# Reading the interface of a ZapA minibinder

Our target is the cell division protein ZapA from Aneurinibacillus.

Target sequence: MFFLYLYNKEMARGGQTVSKEKVVVEIFGQYYTMVGDTSSSHMRMVAGYVDDKMRQISAASPRLDTNKLAVLAALNMADEYFKLRLEYEELIKLLENTAAQEEENEVGEERDEEAVEADKE

Starting binder: NPPEIDLDYSEKGRQKAFNSLGKKAGKLLEEIENDPEFDEDSDDEELEFEKEFVKKARSFYDLYKKVNQ

Backbone model:
Amino acid sequence: MFFLYLYNKEMARGGQTVSKEKVVVEIFGQYYTMVGDTSSSHMRMVAGYVDDKMRQISAASPRLDTNKLAVLAALNMADEYFKLRLEYEELIKLLENTAAQEEENEVGEERDEEAVEADKE
Amino acid sequence: NPPEIDLDYSEKGRQKAFNSLGKKAGKLLEEIENDPEFDEDSDDEELEFEKEFVKKARSFYDLYKKVNQ
Repeated sequence: MFFLYLYNKEMARGGQTVSKEKVVVEIFGQYYTMVGDTSSSHMRMVAGYVDDKMRQISAASPRLDTNKLAVLAALNMADEYFKLRLEYEELIKLLENTAAQEEENEVGEERDEEAVEADKE
Repeated sequence: NPPEIDLDYSEKGRQKAFNSLGKKAGKLLEEIENDPEFDEDSDDEELEFEKEFVKKARSFYDLYKKVNQ
């Protein structure tokens, strides 16, 4: 019988009165209490990821103070997020276009050359 | 009395995190741009990370302003 499994079942019960998970982590020499609607295992993984990013920047540039280092790490992760989000949105457009082309296969397959013209600059 | 980090994955939580980073990026960007030792056009390798910070912070801050109009 897994206590964590039973605890998660009670948290899925419905929003109000459900306690969020809390875990104390160390990120770049500072302690934080992470609070969230996710497992402590996931929160430790997130904290470790952030710590690794900050340590990588610190090793490459010891002149950055901790505030700039933390914000740069956050900006790098935000940049990766937006790139991945754009790739996801392009994939969704591709899947929608494929579905539309399957409906249009009765007319034939055509290339849309006007969309290519918009790539200039 | 460690500070708390609230991991709120809802749309509201993500918007709050985005706005928080935008404000911090703008504040630190201003601090670097007002530093007389900072020269964005310099080839000085000692400023490489400050220039990287400014580049990414401006990009994010511009998006932050656009989202918040």

All the structures and outcomes here are model predictions, and none is an experimental measurement.

## The strand and the second helix

We begin on the binder's strand, with Leu7 to His. The leucine rests against ZapA's Met34 and Met43, and its backbone hydrogen-bonds to that of Val35. The calculation strongly disfavors the mutation, so we keep the parent sequence, our best design so far. The model can no longer place the binder reliably, probably because a polar ring suits those greasy methionines poorly.

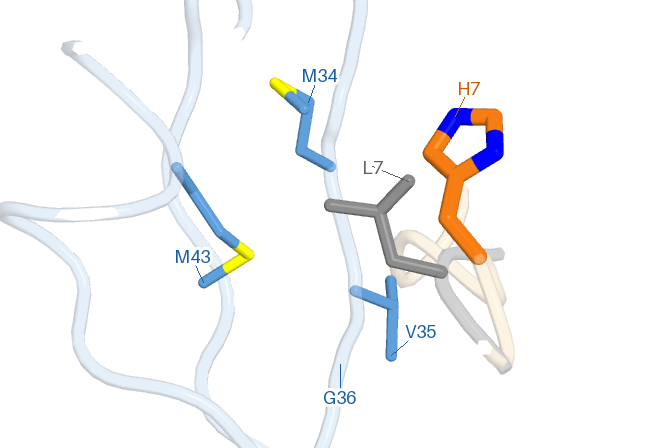
Leu7 to His is overlaid on the parent's pose, with the old side chain gray, the new one orange, and ZapA's Met34, Val35 and Met43 blue. Throughout, dashed lines are the polar contacts of just the one model drawn; a bond that most other predictions lack is treated as absent in the text.

Round two takes Phe60 to Leu in the binder's second helix, where the ring lies across ZapA's Leu75, Ala78 and Phe82. It comes out far behind in the prediction, without a dependable pose. Leucine is hydrophobic too, so this patch seems to need the ring's breadth.

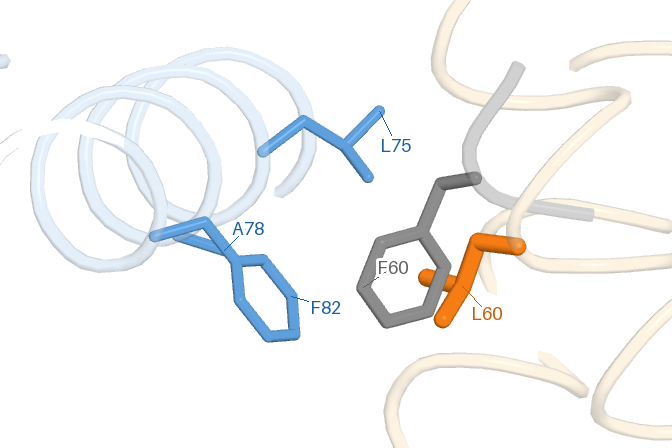
Phe60 to Leu, with ZapA's Leu75, Ala78 and Phe82.

Round three pairs Pro2 to Tyr, in the opening loop, with Phe49 to Gln, in the second helix. The proline touches ZapA's Tyr31 and Tyr32, the phenylalanine its Ser61 and Leu64. The prediction hardly moves, and the parent stays. Tyrosine adds the target's Val24 while glutamine gives up Leu64, so a gain may be cancelling a loss.

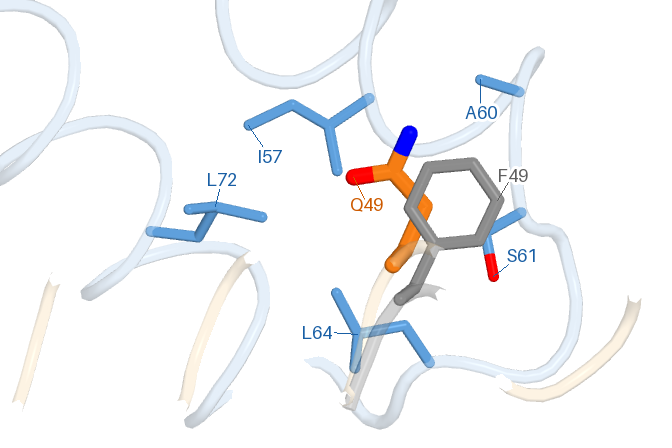
Phe49 to Gln, with ZapA's Ser61 and Leu64.

## The first helix and the loops around the strand

In round four we try Ile32 to Gln, on the binder's first helix, against ZapA's Lys68. The calculation favors it, and it becomes the parent sequence. Glutamine keeps that contact, and its amide may suit a charged neighbor. Elsewhere, the binder's Leu28, Glu50 and Glu52 pick up ZapA's Asn67, Leu64 and Leu72 respectively, though some second-helix packing is lost.

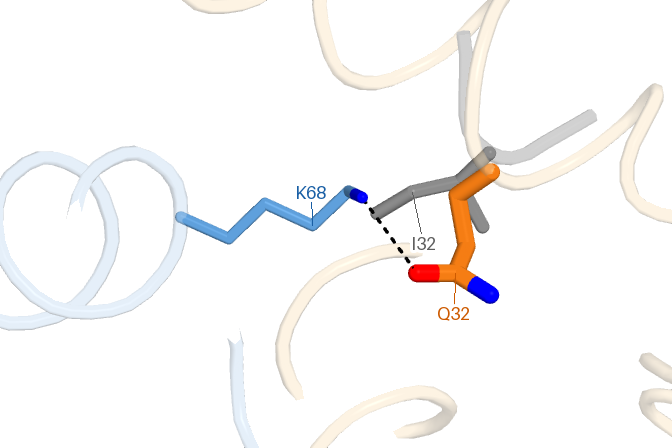
Ile32 to Gln, beside ZapA's Lys68.

Round five combines Leu28 to Val and Glu52 to Gln, one in each helix. The leucine lies along ZapA's Asn67, Lys68 and Val71, and the glutamate against its Leu72. The pair underperforms in silico and is dropped. Valine only grazes Val71 and glutamine has no lasting partner, so either loss could be responsible.

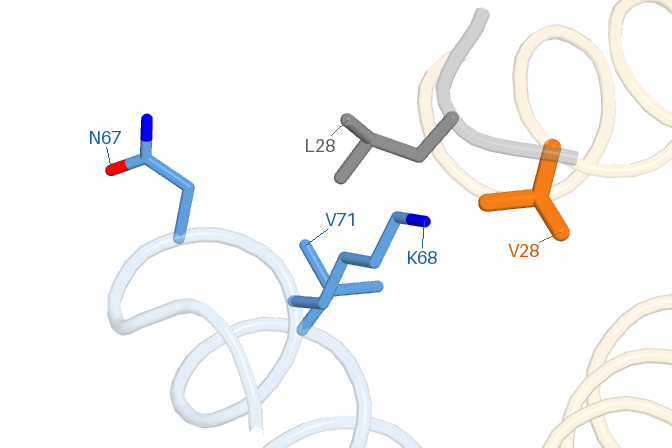
Leu28 to Val, with ZapA's Asn67, Lys68 and Val71.

Round six brings Pro2 to Thr, against ZapA's Tyr31 and Tyr32, and Arg14 to Leu, a first-helix site with no stable contact. This scores below the parent. Threonine keeps both tyrosines and adds a hydrogen bond to the target's Thr33, while leucine brushes its Lys9. These contacts don't explain the decline.

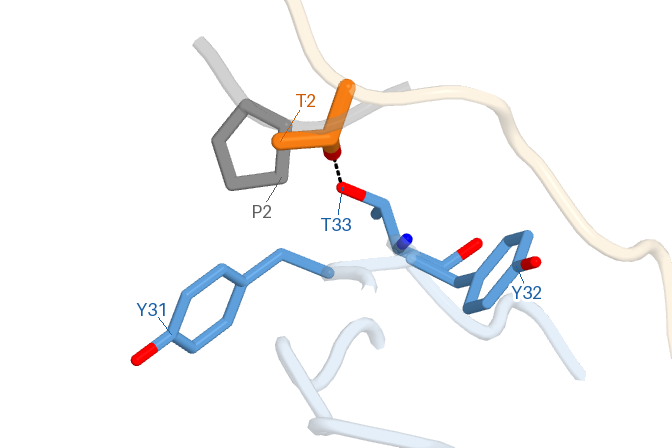
Pro2 to Thr, with ZapA's Tyr31, Tyr32 and Thr33.

For round seven, consider Tyr9 to Gly, in the loop after the strand, where the ring skims ZapA's His42. The two designs score about level, so the parent stands. Glycine makes no lasting contact, and the binder's Glu46 gains a backbone hydrogen bond to ZapA's Arg63. The ring looks dispensable.

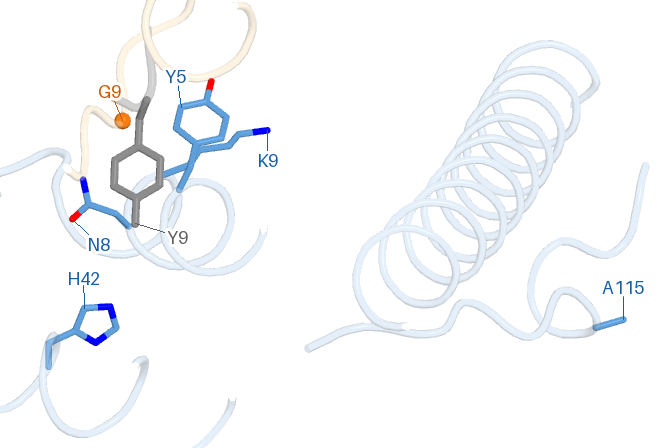
Tyr9 to Gly, with ZapA residues including His42.

Round eight joins Leu7 to Phe, against ZapA's Met34 and Met43, with Gln32 to Ile, against its Lys68. By the model, this design is far less likely to bind, and no convincing complex forms. The starting binder tolerates Ile32, so I suspect the bulky ring at position 7, though we haven't isolated it.

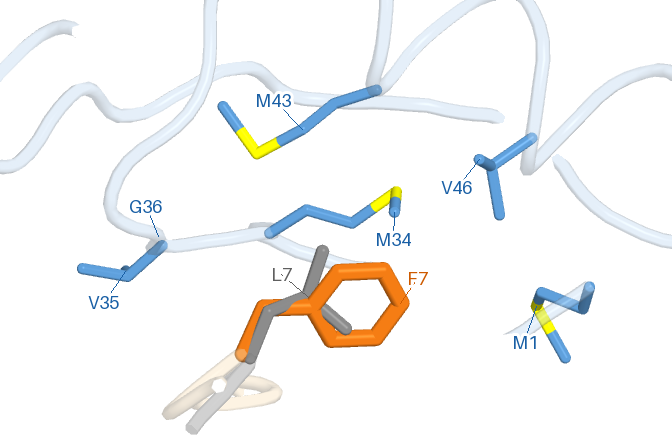
Leu7 to Phe, with ZapA's Met34, Met43 and Val46.

Round nine is Leu28 to Val alone, at the contact with ZapA's Asn67, Lys68 and Val71. It scores far below the parent, and the binder's placement becomes uncertain. So valine does damage without round five's other mutation. It probably lacks reach, and its branching close to the backbone suits helices less well.

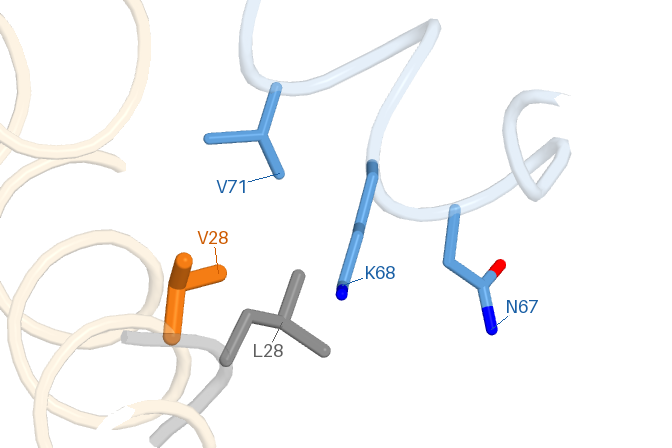
Leu28 to Val, facing ZapA's Asn67, Lys68 and Val71.

## The strand's flank and the helical face

Round ten makes Asp6 to Leu and Tyr9 to Gly. The aspartate, on the strand, forms a salt bridge with ZapA's Lys20, and the tyrosine lightly meets its His42. The pair comes out ahead in the prediction, and both mutations go forward. The pose shifts, with the binder's Leu6 settling on ZapA's Val35, Ile5 on Met34 and Phe53 on Leu72. Since glycine alone changes little, leucine is the likelier contributor, perhaps through nonpolar packing along the strand.

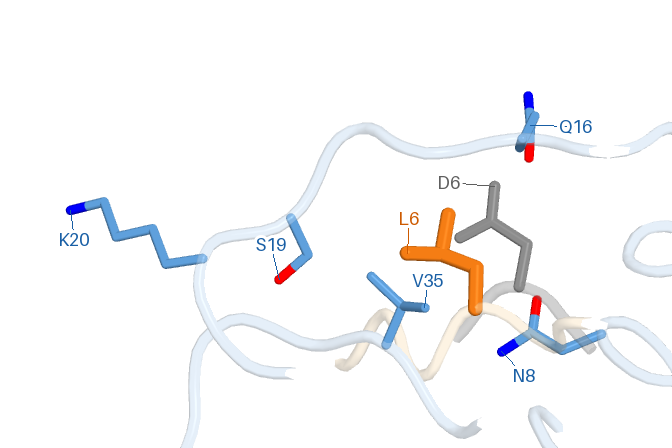
Asp6 to Leu, with ZapA's Lys20 and Val35.

In round eleven we have Arg14 to Tyr and Glu50 to Asp. The arginine now just reaches ZapA's Tyr81, and the second-helix glutamate leans on its Leu64. The calculation heavily disfavors the pair. Tyrosine does lie against Tyr81, but aspartate only skims the target's Leu64 and Lys68, and the binder's Ile5 loses Met34. The shorter acid may matter, though we can't separate the two effects.

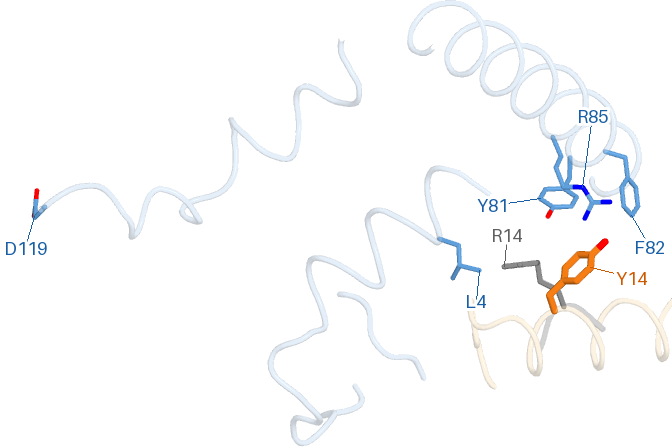
Arg14 to Tyr, with ZapA's Tyr81, Phe82 and Arg85.

Round twelve puts Leu28 to Val into the current parent, where leucine still meets ZapA's Asn67, Lys68 and Val71. It underperforms badly in silico. Valine keeps only a faint touch on Val71, the pose moves, and the binder's Gln32, Glu50 and Glu52 lose their packing. Leucine apparently helps seat both helices.

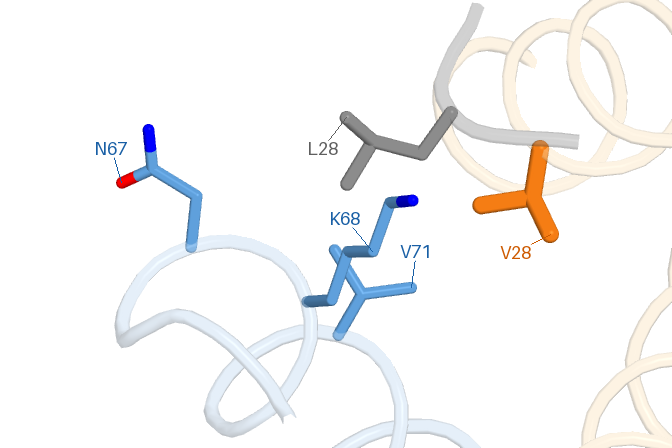
Leu28 to Val, near ZapA's Asn67, Lys68 and Val71.

Round thirteen couples Leu6 to Asp, against ZapA's Val35, with Glu46 to Asp, which sits in the loop between the helices against the target's Arg63. The result falls behind in the prediction. The salt bridge to ZapA's Lys20 returns, but Asp46 scarcely reaches Arg63 and the binder's Ile5 lets go of Met34. That fits a preference for leucine at position 6, although the loop mutation may contribute.

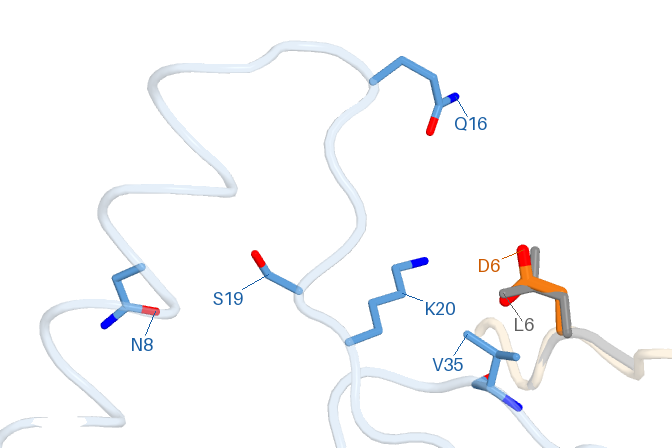
Leu6 to Asp, with ZapA's Lys20 and Val35.

## The helices and their adjoining loops

Round fourteen tries Phe49 to Asp and Gln69 to Ser. The ring now contacts ZapA's Ala60 and Ser61, while the terminal glutamine has no regular partner. The calculation finds little difference, and we keep the parent. In a shifted pose, aspartate meets the target's Ser61 and Leu64 and hydrogen-bonds to its Arg63 backbone, while serine stays free. New contacts at ZapA's Tyr81 and Phe82 may offset packing lost at its Leu72.

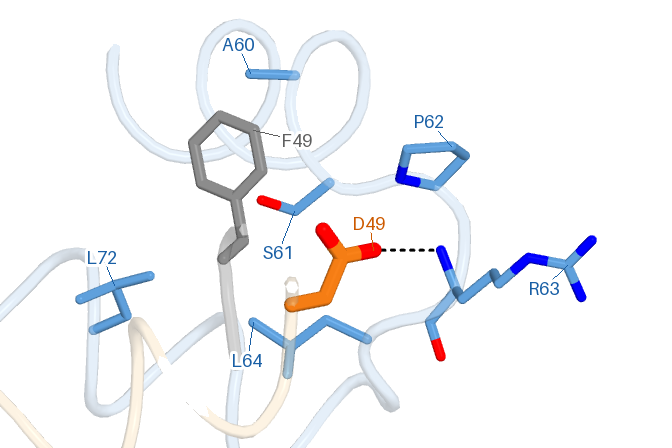
Phe49 to Asp, with ZapA's Ser61, Arg63 and Leu64.

Round fifteen makes Ala17 to Val in the first helix and Leu47 to Met in the connecting loop. Alanine sits against ZapA's Phe3, and leucine brushes its Arg63. The model rates this less likely to bind. Neither replacement holds a contact. Valine may fit the helix poorly, but either mutation could be the cause.

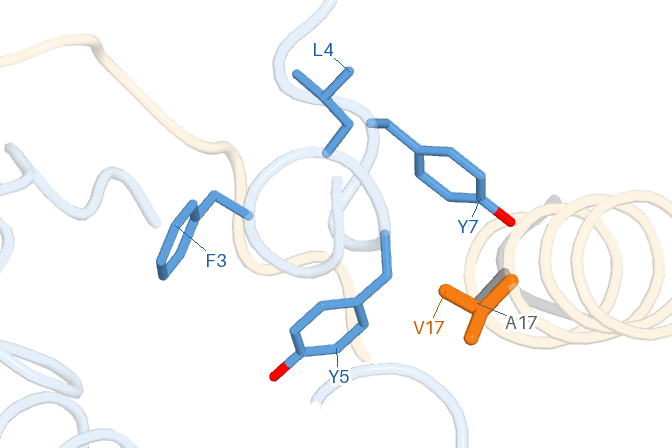
Ala17 to Val, with ZapA's Phe3, Leu4, Tyr5 and Tyr7.

Round sixteen combines Gly13 to Asp, at a first-helix site with no settled partner, and Leu47 to Phe, at that light contact with ZapA's Arg63. It scores far below the parent and yields no trustworthy pose. The parent's sparse contacts here don't tell us why.

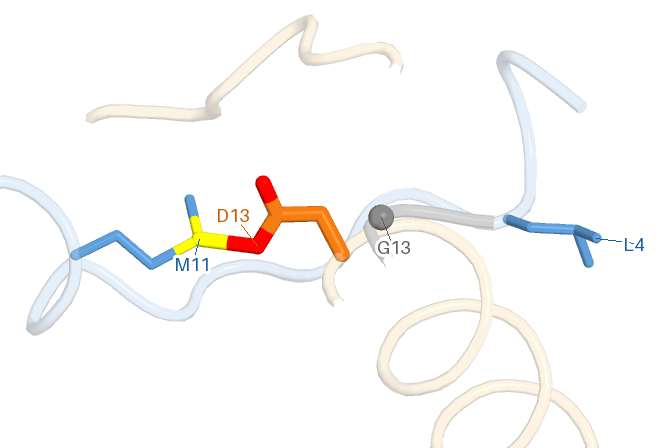
Gly13 to Asp, with ZapA's Leu4 and Met11.

Round seventeen is Lys56 to His. This second-helix lysine lies against ZapA's Leu75 and hydrogen-bonds to its Asn76. The mutation is strongly disfavored by the calculation, which cannot settle on a complex. Lysine offers a long nonpolar stem with a polar tip, and histidine is probably too short to do both jobs.

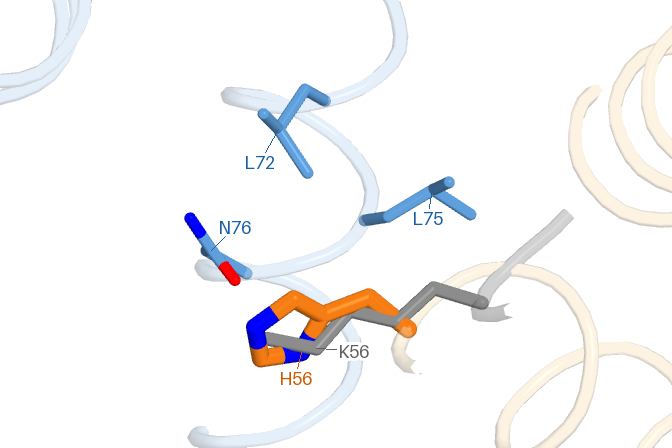
Lys56 to His, with ZapA's Leu72, Leu75 and Asn76.

In round eighteen we take Pro2 to Ile, against ZapA's Tyr31 and Tyr32, and Gly9 to Gln, at a site with no steady contact. The pair underperforms in silico. Isoleucine retains the tyrosines and glutamine grazes the target's His42, but the pose shifts and the binder's Phe53 loses ZapA's Leu72. Altered loop geometry is one possible cause.

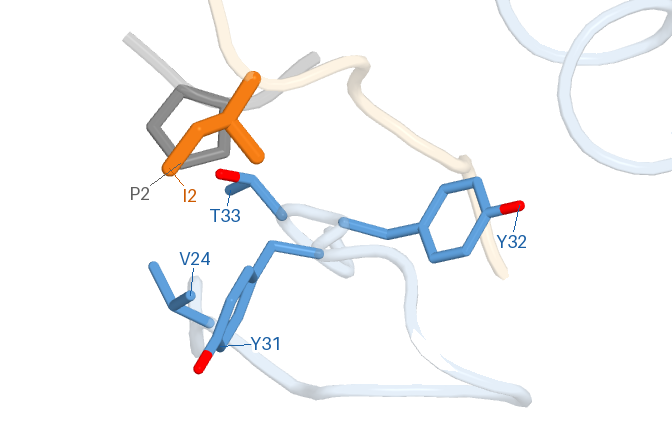
Pro2 to Ile, with ZapA's Tyr31 and Tyr32.

Round nineteen pairs Gln32 to Ile, against ZapA's Lys68, with Asp43 to Glu, a loop site with no stable partner. This outperforms the parent in silico, and we keep both. Neither new residue holds a target contact, yet the binder repositions: its Arg14 and Phe18 engage ZapA's Tyr81, while contacts with the target's Ala60, Ser61 and Asn67 fall away. That may explain the gain. Round four favors the opposite swap at position 32, so either its preference depends on context or Glu43 makes up the difference.

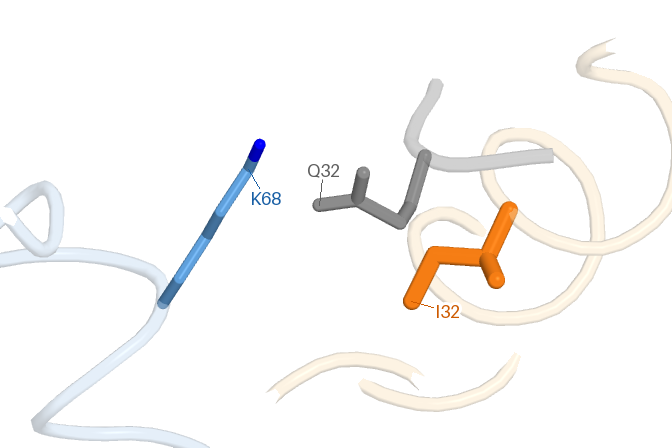
Gln32 to Ile, beside ZapA's Lys68.

## The whole interface

That gives us our best design: NPPEILLDGSEKGRQKAFNSLGKKAGKLLEEIENDPEFDEDSEDEELEFEKEFVKKARSFYDLYKKVNQ

It carries Asp6 to Leu, Tyr9 to Gly and Asp43 to Glu, and scores far above the start, with a confidently predicted interface.

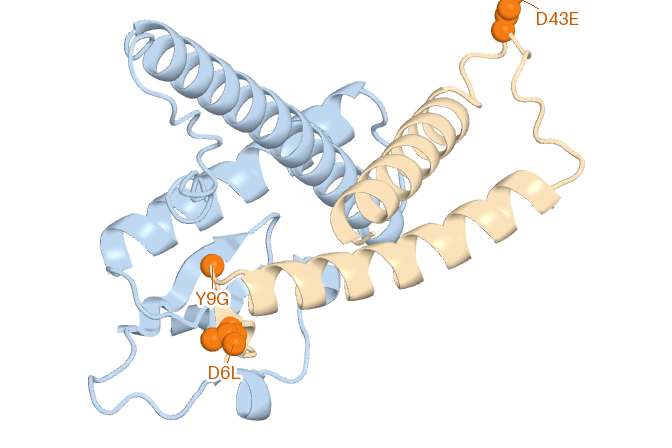
The final complex shows ZapA in pale blue and the binder in pale orange, with side chains that differ from the start as orange spheres.

So what does ZapA want? The predictions favor a binder strand paired backbone to backbone with the target's Thr33 and Val35. Aliphatic side chains suit it, with Ile5 and Leu7 covering ZapA's Met34, and Pro2 nearby on its Tyr31 and Tyr32. Leucine also appears preferable at position 6, though it has no steady contact in the final pose.

On the binder's helices, the predictions favor Leu28's reach toward ZapA's Lys68, Lys56's hydrogen bond to its Asn76, and Phe60's ring across its Leu75, Ala78 and Phe82. The binder's Phe18, Leu21 and Phe53 extend that nonpolar face, though they remain untested, and its Arg14 hydrogen-bonds to ZapA's Tyr81. Binder positions 9, 32 and 49 look more adaptable.

To preserve predicted binding, avoid histidine and probably phenylalanine at binder position 7, and avoid shorter side chains at 28, 56 and 60, even when the swap looks conservative.